How can a binder grip a site where a loop offers little but backbone, while greasy and charged side chains sit close by? The ascorbate-specific PTS system EIIB component from the Terrabacteria group poses this problem with a loop rich in glycine and cysteine, an adjoining helix and a second loop. Every structure and binding effect described here comes from computation, and none has been measured.

Target sequence: MLKVLVACGCGMGSSQLLKKNCSTVLKNLGVEHTVHHTSIDEAKSTAHDYDLIVVGENFVSHLKVKEGTIVVGLKNLMNKKELETKLKESGIV

Starting design, a helical minibinder of 65 residues: PLPPEDEVYSPEELERMFLRSFGEVFEQNPEMREIMIRVVRRNGRMSYRAMTREVMEALFRYLDQ

The two are predicted to dock like this:
């Protein structure tokens, strides 16, 4: 069971779309998961509770995570191919 | 804070609210912004909750292509 946090720097509409997109990609890859969405500010304090964090690439350096947590930064939050590629490169899938 | 979800708004008000709520995604994906604008204008005066449902359904269909 992969615990996933998604976050973006704008309103909750964007976070909900990112959450849905991320869940679709993980489902298509056959990965059991739960996805929570939040703001970037809240993600800074809660990121350590997750296995995978998905954010806009500009925010990757803002996060501190514990050993074993993988952070994926996206240039385009809605690009499923970018997300899939980066997940495979990380080794999490 | 969220607008009162069961209040009814004009399409112009809803468009502005969604531009704020989806800002980063719409900046990165202008076609999705245009989809939202078309949905809002087609449906007209509606509650925030109902229009959010209509917009999200259209955006999900676009993303699933």
């Amino acid at each position: 069971m992969l615990k996933v946090l998604v976050a973006c720097g704008c309103g909750m509409g964007s976070s909900q779309l990112l959450k849905k997109n991320c869940s679709t990609v993980l489902k298509n890859l056959g990965v059991e998961h739960t996805v929570h969405h939040t703001s970037i500010d809240e993600a800074k304090s809660t990121a350590h509770d997750y296995d995978l964090i998905v954010v806009g690439e500009n925010f990757v350096s803002h996060l501190k995570v514990k050993e074993g947590t993988i952070v994926v930064g996206l240039k385009n939050l809605m690009n499923k191919k970018e997300l899939e590629t980066k997940l495979k490169e990380s080794g999490i899938v | 804070p969220l607008p009162p979800e069961d209040e009814v708004y004009s399409p112009e008000e809803l468009e502005r609210m969604f531009l704020r709520s989806f800002g980063e995604v719409f900046e990165q994906n202008p076609e999705m912004r245009e989809i939202m604008i078309r949905v809002v204008r087609r449906n007209g005066r509606m509650s925030y909750r109902a229009m959010t449902r209509e917009v999200m359904e259209a955006l999900f269909r676009y993303l699933d292509q």

Each candidate is made from the best design so far, called the baseline, and compared with it.

What does F22Q/L63M/D64S do to the starting design?

Prediction: It is strongly disfavored by the calculation. In the baseline, binder Phe22 rests against target Gly13 and Leu17, binder Leu63 meets target Met78, and binder Asp64 only grazes target Lys80. The candidate has no reliable placement. Putting a polar amide against a leucine may be costly, but the three changes cannot be separated.

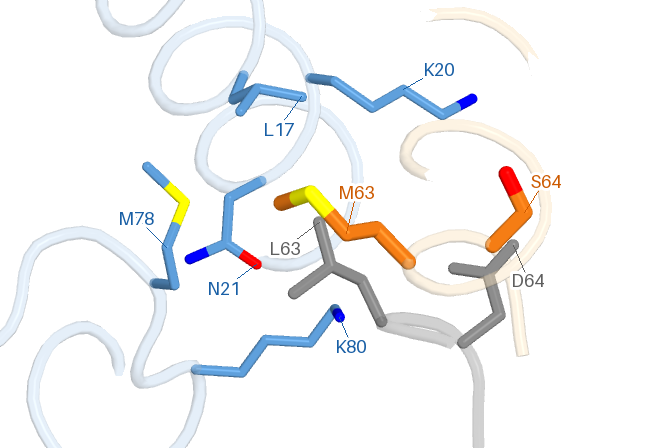
L63M and D64S, with old side chains in gray, new ones in orange, and target Leu17, Lys20, Asn21, Met78 and Lys80 in blue. Throughout, dashed lines are the polar contacts of just the one model drawn; some don't hold up in repeat predictions, and the text doesn't count them.

How does S21D/E24P/N29D fare?

Prediction: The combination is expected to hurt badly, and its bound position is uncertain. Binder Ser21 and Glu24, in the first helix, had hydrogen-bonded to the target's backbone, and binder Asn29, in the following loop, to target Asn76. Proline cannot make glutamate's side-chain bond and may also distort the helix.

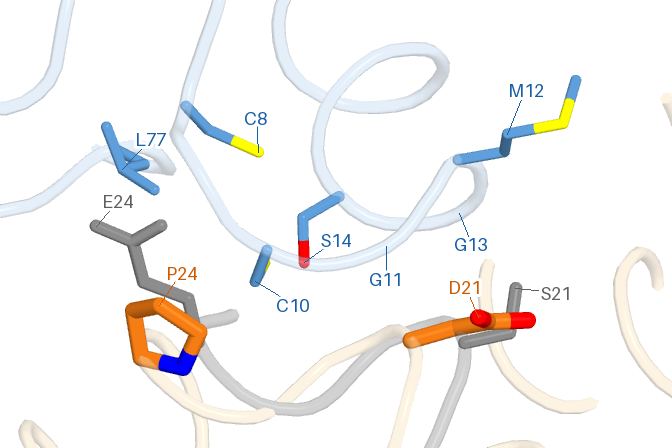
S21D and E24P beside target Cys8, Cys10 through Ser14, and Leu77.

What about S21Q/V25M/L63Y?

Prediction: These changes are predicted to destabilize the complex greatly. Binder Val25 had nestled among target Ser14, Leu17, Leu77 and Met78, with binder Ser21 and Leu63 also at the interface. All three replacements are larger, so crowding is plausible, though there is no trustworthy pose to confirm it.

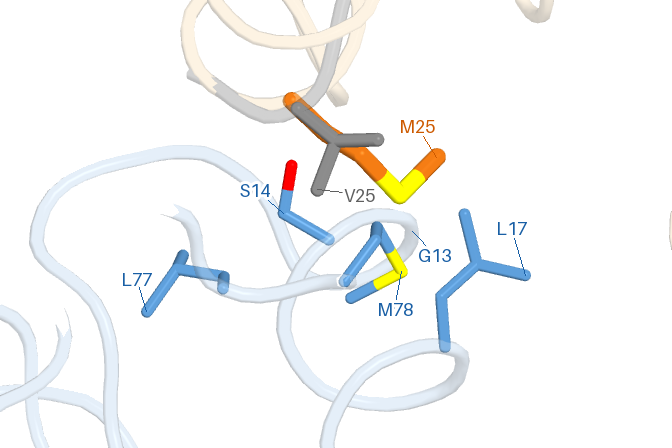
V25M laid onto the baseline's pose, with target Gly13, Ser14, Leu17, Leu77 and Met78.

What happens with G23V alone?

Prediction: The calculation favors it, and Val23 enters the baseline. Binder Gly23 had brushed target Cys10 and Ser14, while valine makes no lasting contact. Elsewhere, binder Phe22 gains packing against target Ser14, and binder Leu63 against target Leu17 and Lys20, but binder Ser21 loses its hydrogen bonds. The benefit seems indirect, perhaps from replacing a flexible glycine within the first helix.

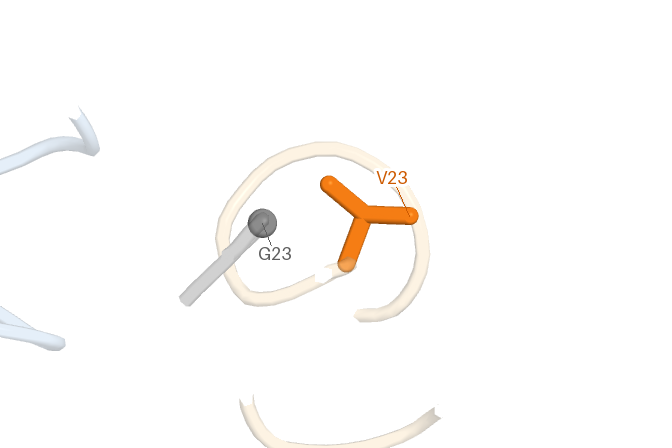
G23V, with no target residue near enough to draw.

How does F22I/Q28S/D64F compare?

Prediction: It is heavily disfavored, with no dependable bound arrangement. Binder Gln28 had reached the backbone of target Lys75 and Leu77, which serine may be too short to do. The candidate also gives up the binder's Phe22 ring and the salt bridge from binder Asp64 to target Lys20, so the cause may be shared.

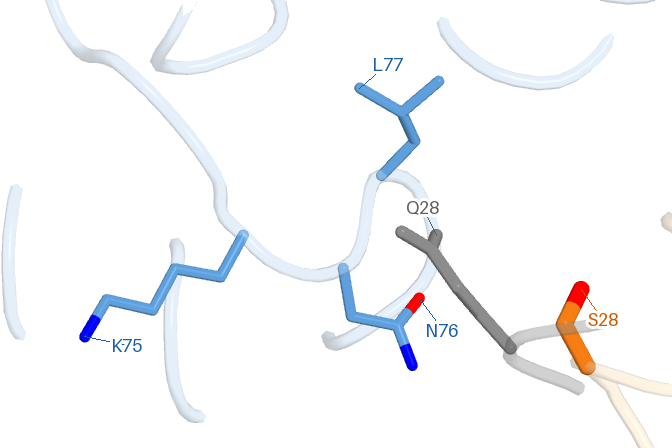
Q28S superimposed on the baseline's pose, with target Lys75, Asn76 and Leu77.

What follows from S21W/Q28L/L59E?

Prediction: A large destabilization is predicted, and the binder cannot be placed with confidence. Binder Leu59, in the third helix, had lain against target Leu17, where a charge would probably be unwelcome. Leucine also lacks the hydrogen-bonding amide of binder Gln28, and tryptophan adds bulk where binder Ser21 had only skimmed the target.

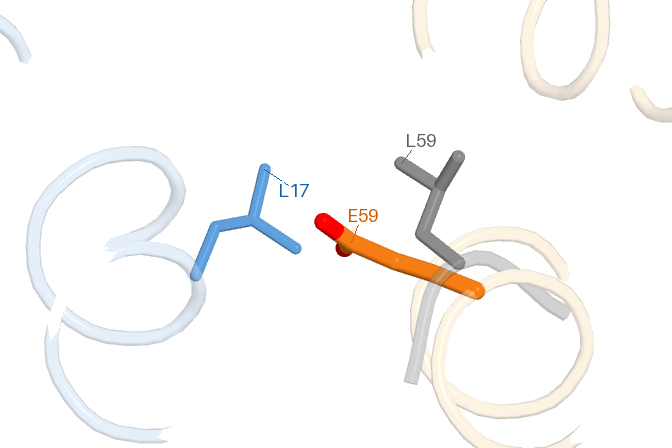
L59E laid onto the baseline's pose, next to target Leu17.

What is the effect of N43G/T52Y/L63V?

Prediction: The set is expected to help, and all three changes carry forward. Binder Thr52 had no persistent contact, whereas tyrosine reaches from the third helix to lie on target Gly13 and Gln16 and hydrogen-bond to the latter. Binder Ser21 regains its hydrogen bonds. Binder Val63 keeps a backbone bond to target Lys80 but loses leucine's packing, and binder position 43 stays out of contact. Tyrosine is a plausible contributor, although it is not tested alone.

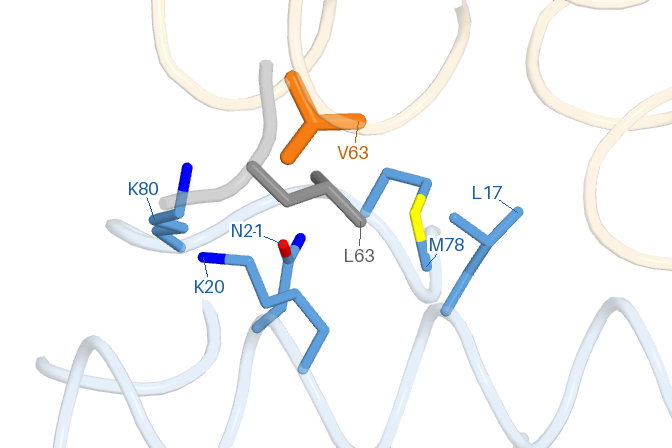
L63V among target Leu17, Lys20, Asn21, Met78 and Lys80.

What does V23G do in this setting?

Prediction: The reversal is disfavored, so valine stays. Neither residue does more than graze the target. With glycine, binder Ser21 loses backbone bonds to target Gly13 and Ser14, and binder Glu24 loses its bond to target Gly9, despite added packing elsewhere. Valine is thus preferred in two backgrounds, possibly through its effect on the helix.

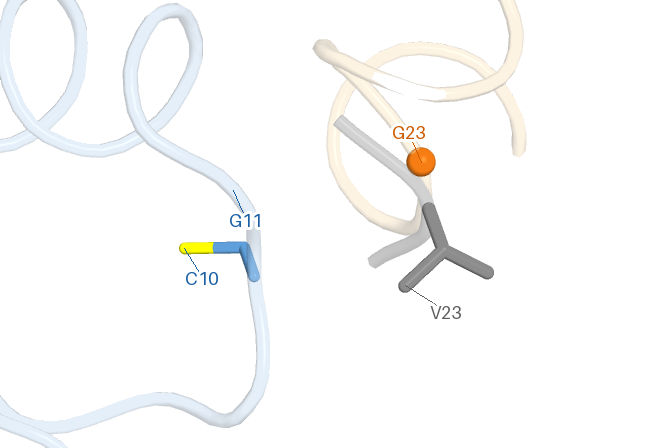
V23G near target Cys10 and Gly11.

How is E24W received?

Prediction: This single change is expected to hurt severely. Binder Glu24 had hydrogen-bonded to the backbone of target Gly9 and Cys10 and to target Ser14. Tryptophan merely leans on Cys10, and the hydrogen bonds of binder Ser21 disappear too. A glycine-rich loop can cradle a carboxylate with its backbone NH groups, an interaction that a large ring apparently cannot replace.

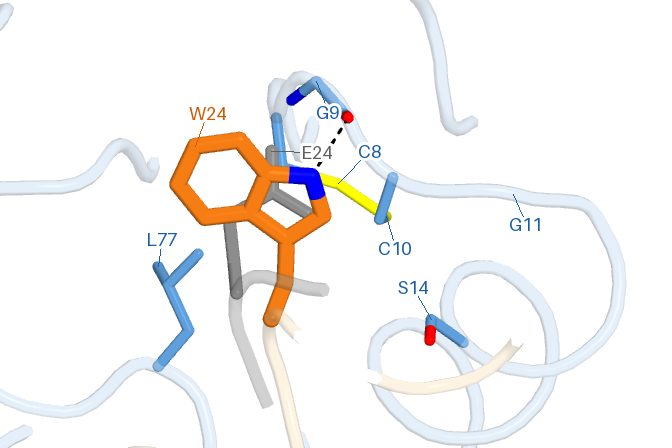
E24W with target Cys8 through Gly11, Ser14 and Leu77.

Where does M17F/S21E/V63L stand?

Prediction: The calculation is essentially indifferent, and the baseline is kept. Binder Glu21 hydrogen-bonds to the backbone of target Met12, Gly13 and Ser14, much as serine did. Binder Leu63 adds packing against target Met78, while binder Glu24 loses packing against target Ser14. Binder position 17 has no steady contact before or after. Small gains and losses may cancel.

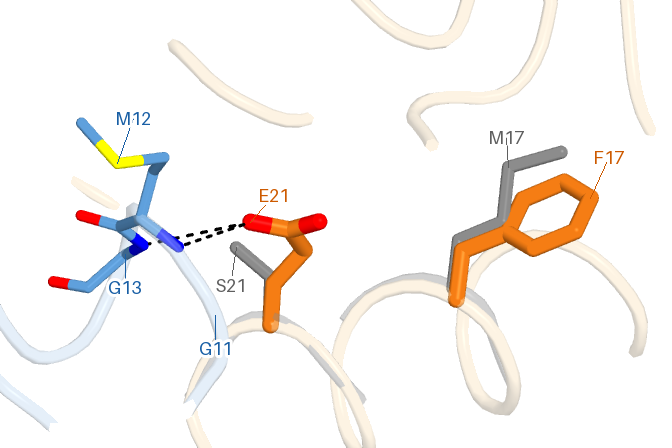
S21E and M17F, shown with target Gly11, Met12 and Gly13.

What comes of E24M/V25I/M56L?

Prediction: It is predicted to destabilize the complex sharply. Binder Met24 touches target Phe59 and Leu77 but makes none of glutamate's hydrogen bonds. Binder Ile25 keeps valine's packing partners and adds target Leu77, while binder Leu56 retains target Leu17 and loses Gln16. Backbone bonds to target Ser14 also vanish. The new greasy contacts seem a poor exchange for the polar ones.

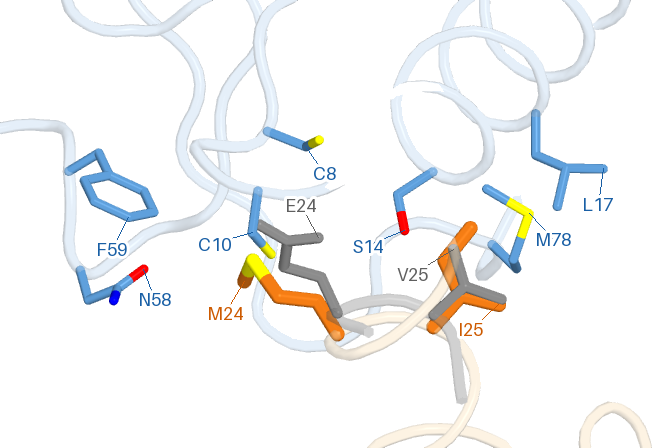
E24M and V25I with target residues including Cys10, Ser14, Leu17, Phe59 and Met78.

And M17F/N29E/V63L?

Prediction: This candidate is predicted to stabilize the complex and becomes the baseline. Binder Leu63 reaches target Asn21 and Met78, which valine did not. Binder Glu29, like asparagine, bonds to target Asn76 and rests on Met78. Binder Phe17 makes no regular contact, and binder Gln28 loses a backbone bond to target Asn76. Since M17F/V63L was neutral alongside S21E, the difference probably lies in gaining Glu29, keeping the binder's Ser21, or both.

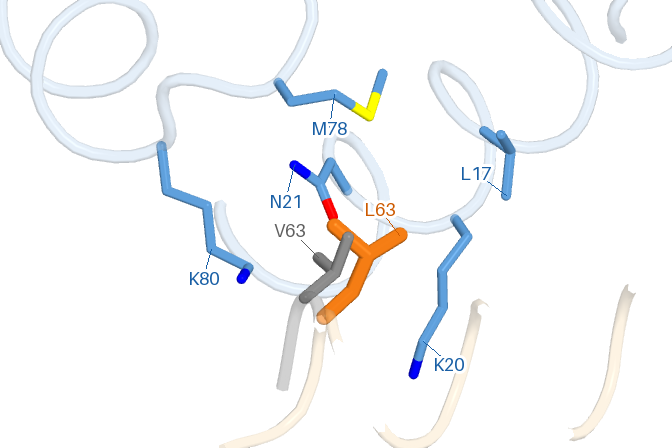
V63L with target Leu17, Lys20, Asn21, Met78 and Lys80.

How does L19I/E29N/Y52T perform?

Prediction: The calculation disfavors it by a wide margin. Binder Thr52 loses tyrosine's contact with target Gly13 and its hydrogen bond to Gln16, and binder Glu24 loses bonds to target Gly11 and Ser14. Binder Asn29 keeps the same partners as glutamate, and binder position 19 remains out of contact. The missing tyrosine is a likely factor, though the other changes may contribute.

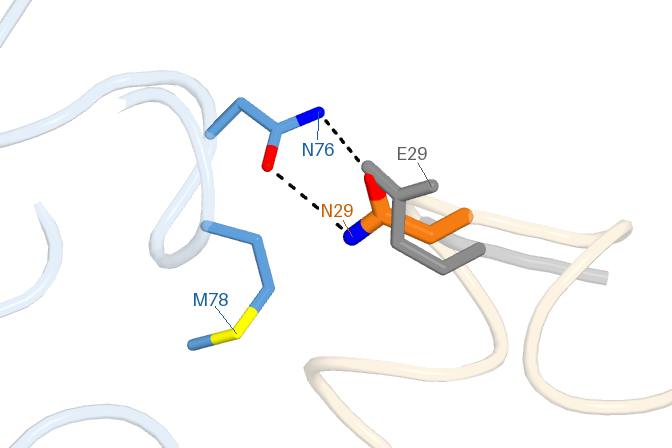
E29N beside target Asn76 and Met78.

What does R20S/F22W/F60M bring?

Prediction: It is expected to hurt considerably. Binder Trp22 preserves phenylalanine's contacts and adds a hydrogen bond to target Gly13, and binder position 20 still just brushes target Gly11. Binder Met60, however, keeps target Lys20 but loses Leu17, and binder Leu63 loses target Asn21. Poorer coverage of the target helix may matter, but the contacts do not fully explain so large an effect.

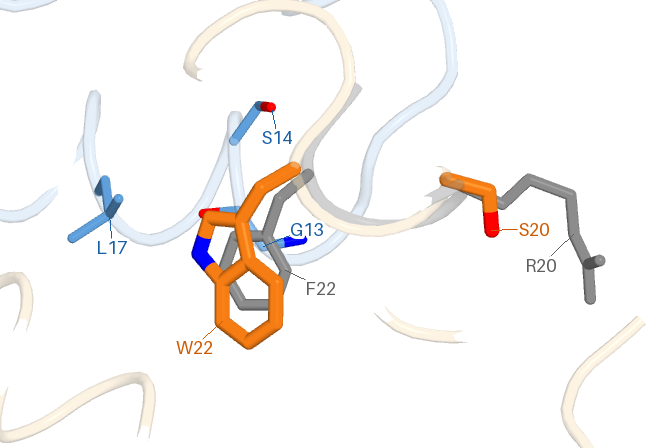
F22W and R20S with target Gly13, Ser14 and Leu17.

What happens with Y52E/L63Y/D64Q?

Prediction: These third-helix changes are strongly disfavored, and no convincing pose emerges. They remove the binder ring that covered target Gly13, enlarge the side chain facing target Asn21 and Met78, and neutralize the partner of target Lys20. Any of these could be responsible.

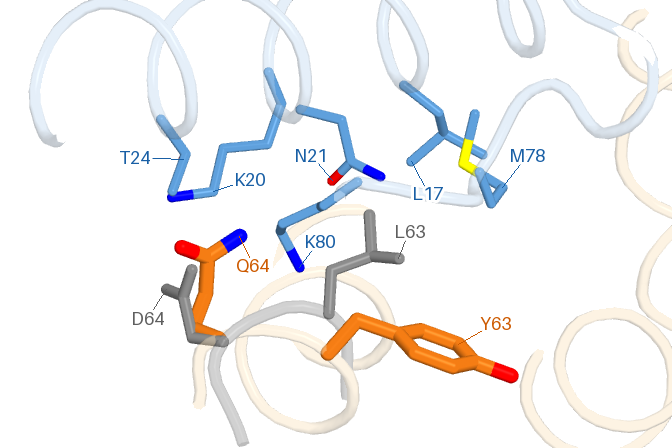
L63Y and D64Q overlaid on the baseline's pose, with target residues including Lys20, Asn21, Met78 and Lys80.

What does the calculation make of E24Q?

Prediction: It disfavors the change. Binder Gln24 still sits against target Cys8 and Gly9, bonds to Gly9 and keeps its backbone bond to target Ser14. It loses glutamate's side-chain bonds to target Cys10, Gly11 and Ser14. Because the two residues are nearly the same size, this suggests that the loop prefers a charged group with two acceptor oxygens.

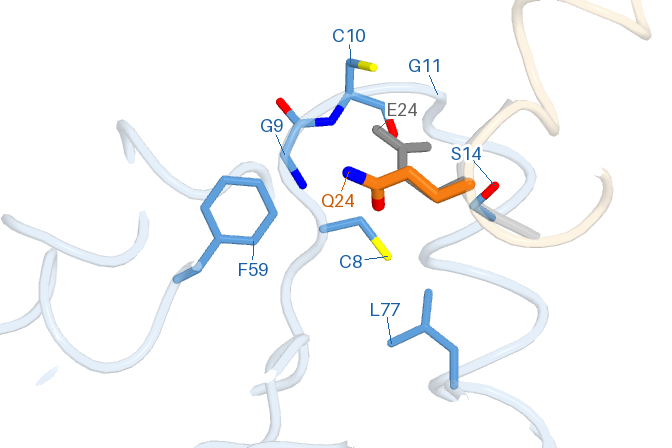
E24Q with target Cys8 through Gly11, Ser14, Phe59 and Leu77.

How does S21H/E24A/E29D turn out?

Prediction: The complex is predicted to be greatly destabilized. Binder Ala24 scarcely reaches the loop that glutamate engaged, and the shorter binder Asp29 loses the bond to target Asn76. Binder His21 still bonds to target Gly13 but lacks serine's backbone-to-backbone bonds. Polar contacts thin out at both target loops, which may account for the result.

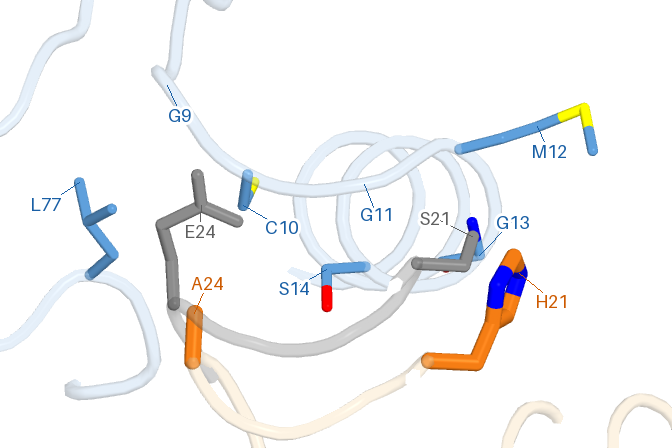
E24A and S21H with target Gly9 through Ser14 and Leu77.

The best design overall comes from the M17F/N29E/V63L candidate. It differs from the start by M17F/G23V/N29E/N43G/T52Y, with Leu63 restored. The calculation strongly favors it over the starting design and models its interface with confidence.

Its sequence: PLPPEDEVYSPEELERFFLRSFVEVFEQEPEMREIMIRVVRRGGRMSYRAMYREVMEALFRYLDQ

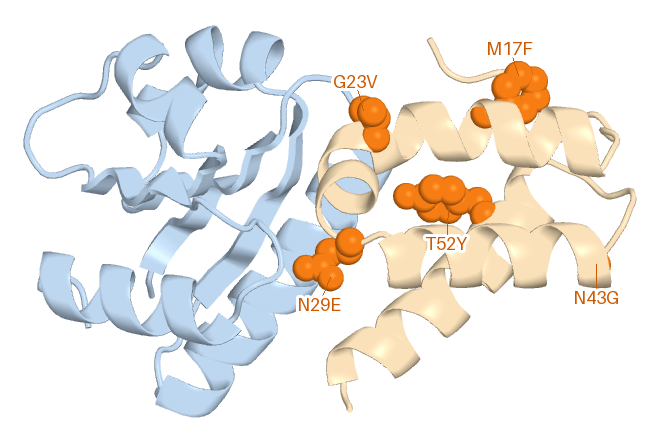
The whole final complex, with the target in pale blue, the binder in pale orange, and side chains that differ from the start as orange spheres.

What, then, does this target want from a binder?

The predictions most clearly favor glutamate at binder position 24, bonding to the backbone of target Gly9, Cys10 and Gly11 and to Ser14. Beside it, binder Ser21 bonds to the start of the target helix, although glutamate is tolerated there in one combination. Valine is favored over glycine at binder position 23 despite scant contact.

The favored designs also cover target Leu17 and Met78 with hydrophobic side chains: binder Phe22, Val25, Met32, Met56, Leu59, Phe60 and Leu63. Polar partners ring this patch. Binder Gln28 meets the backbone of target Lys75 and Leu77, binder Glu29 meets target Asn76, binder Tyr52 meets target Gln16, and binder Asp64 pairs with target Lys20. These preferences rest on modelled contacts and combined changes, so each is less certain.

The predictions argue against giving up the binder's carboxylate at position 24, even for an amide, or returning glycine to position 23. More tentatively, they discourage proline in the first helix, polar side chains against target Leu17, shorter side chains at binder positions 28, 29 and 52, and tyrosine at binder position 63.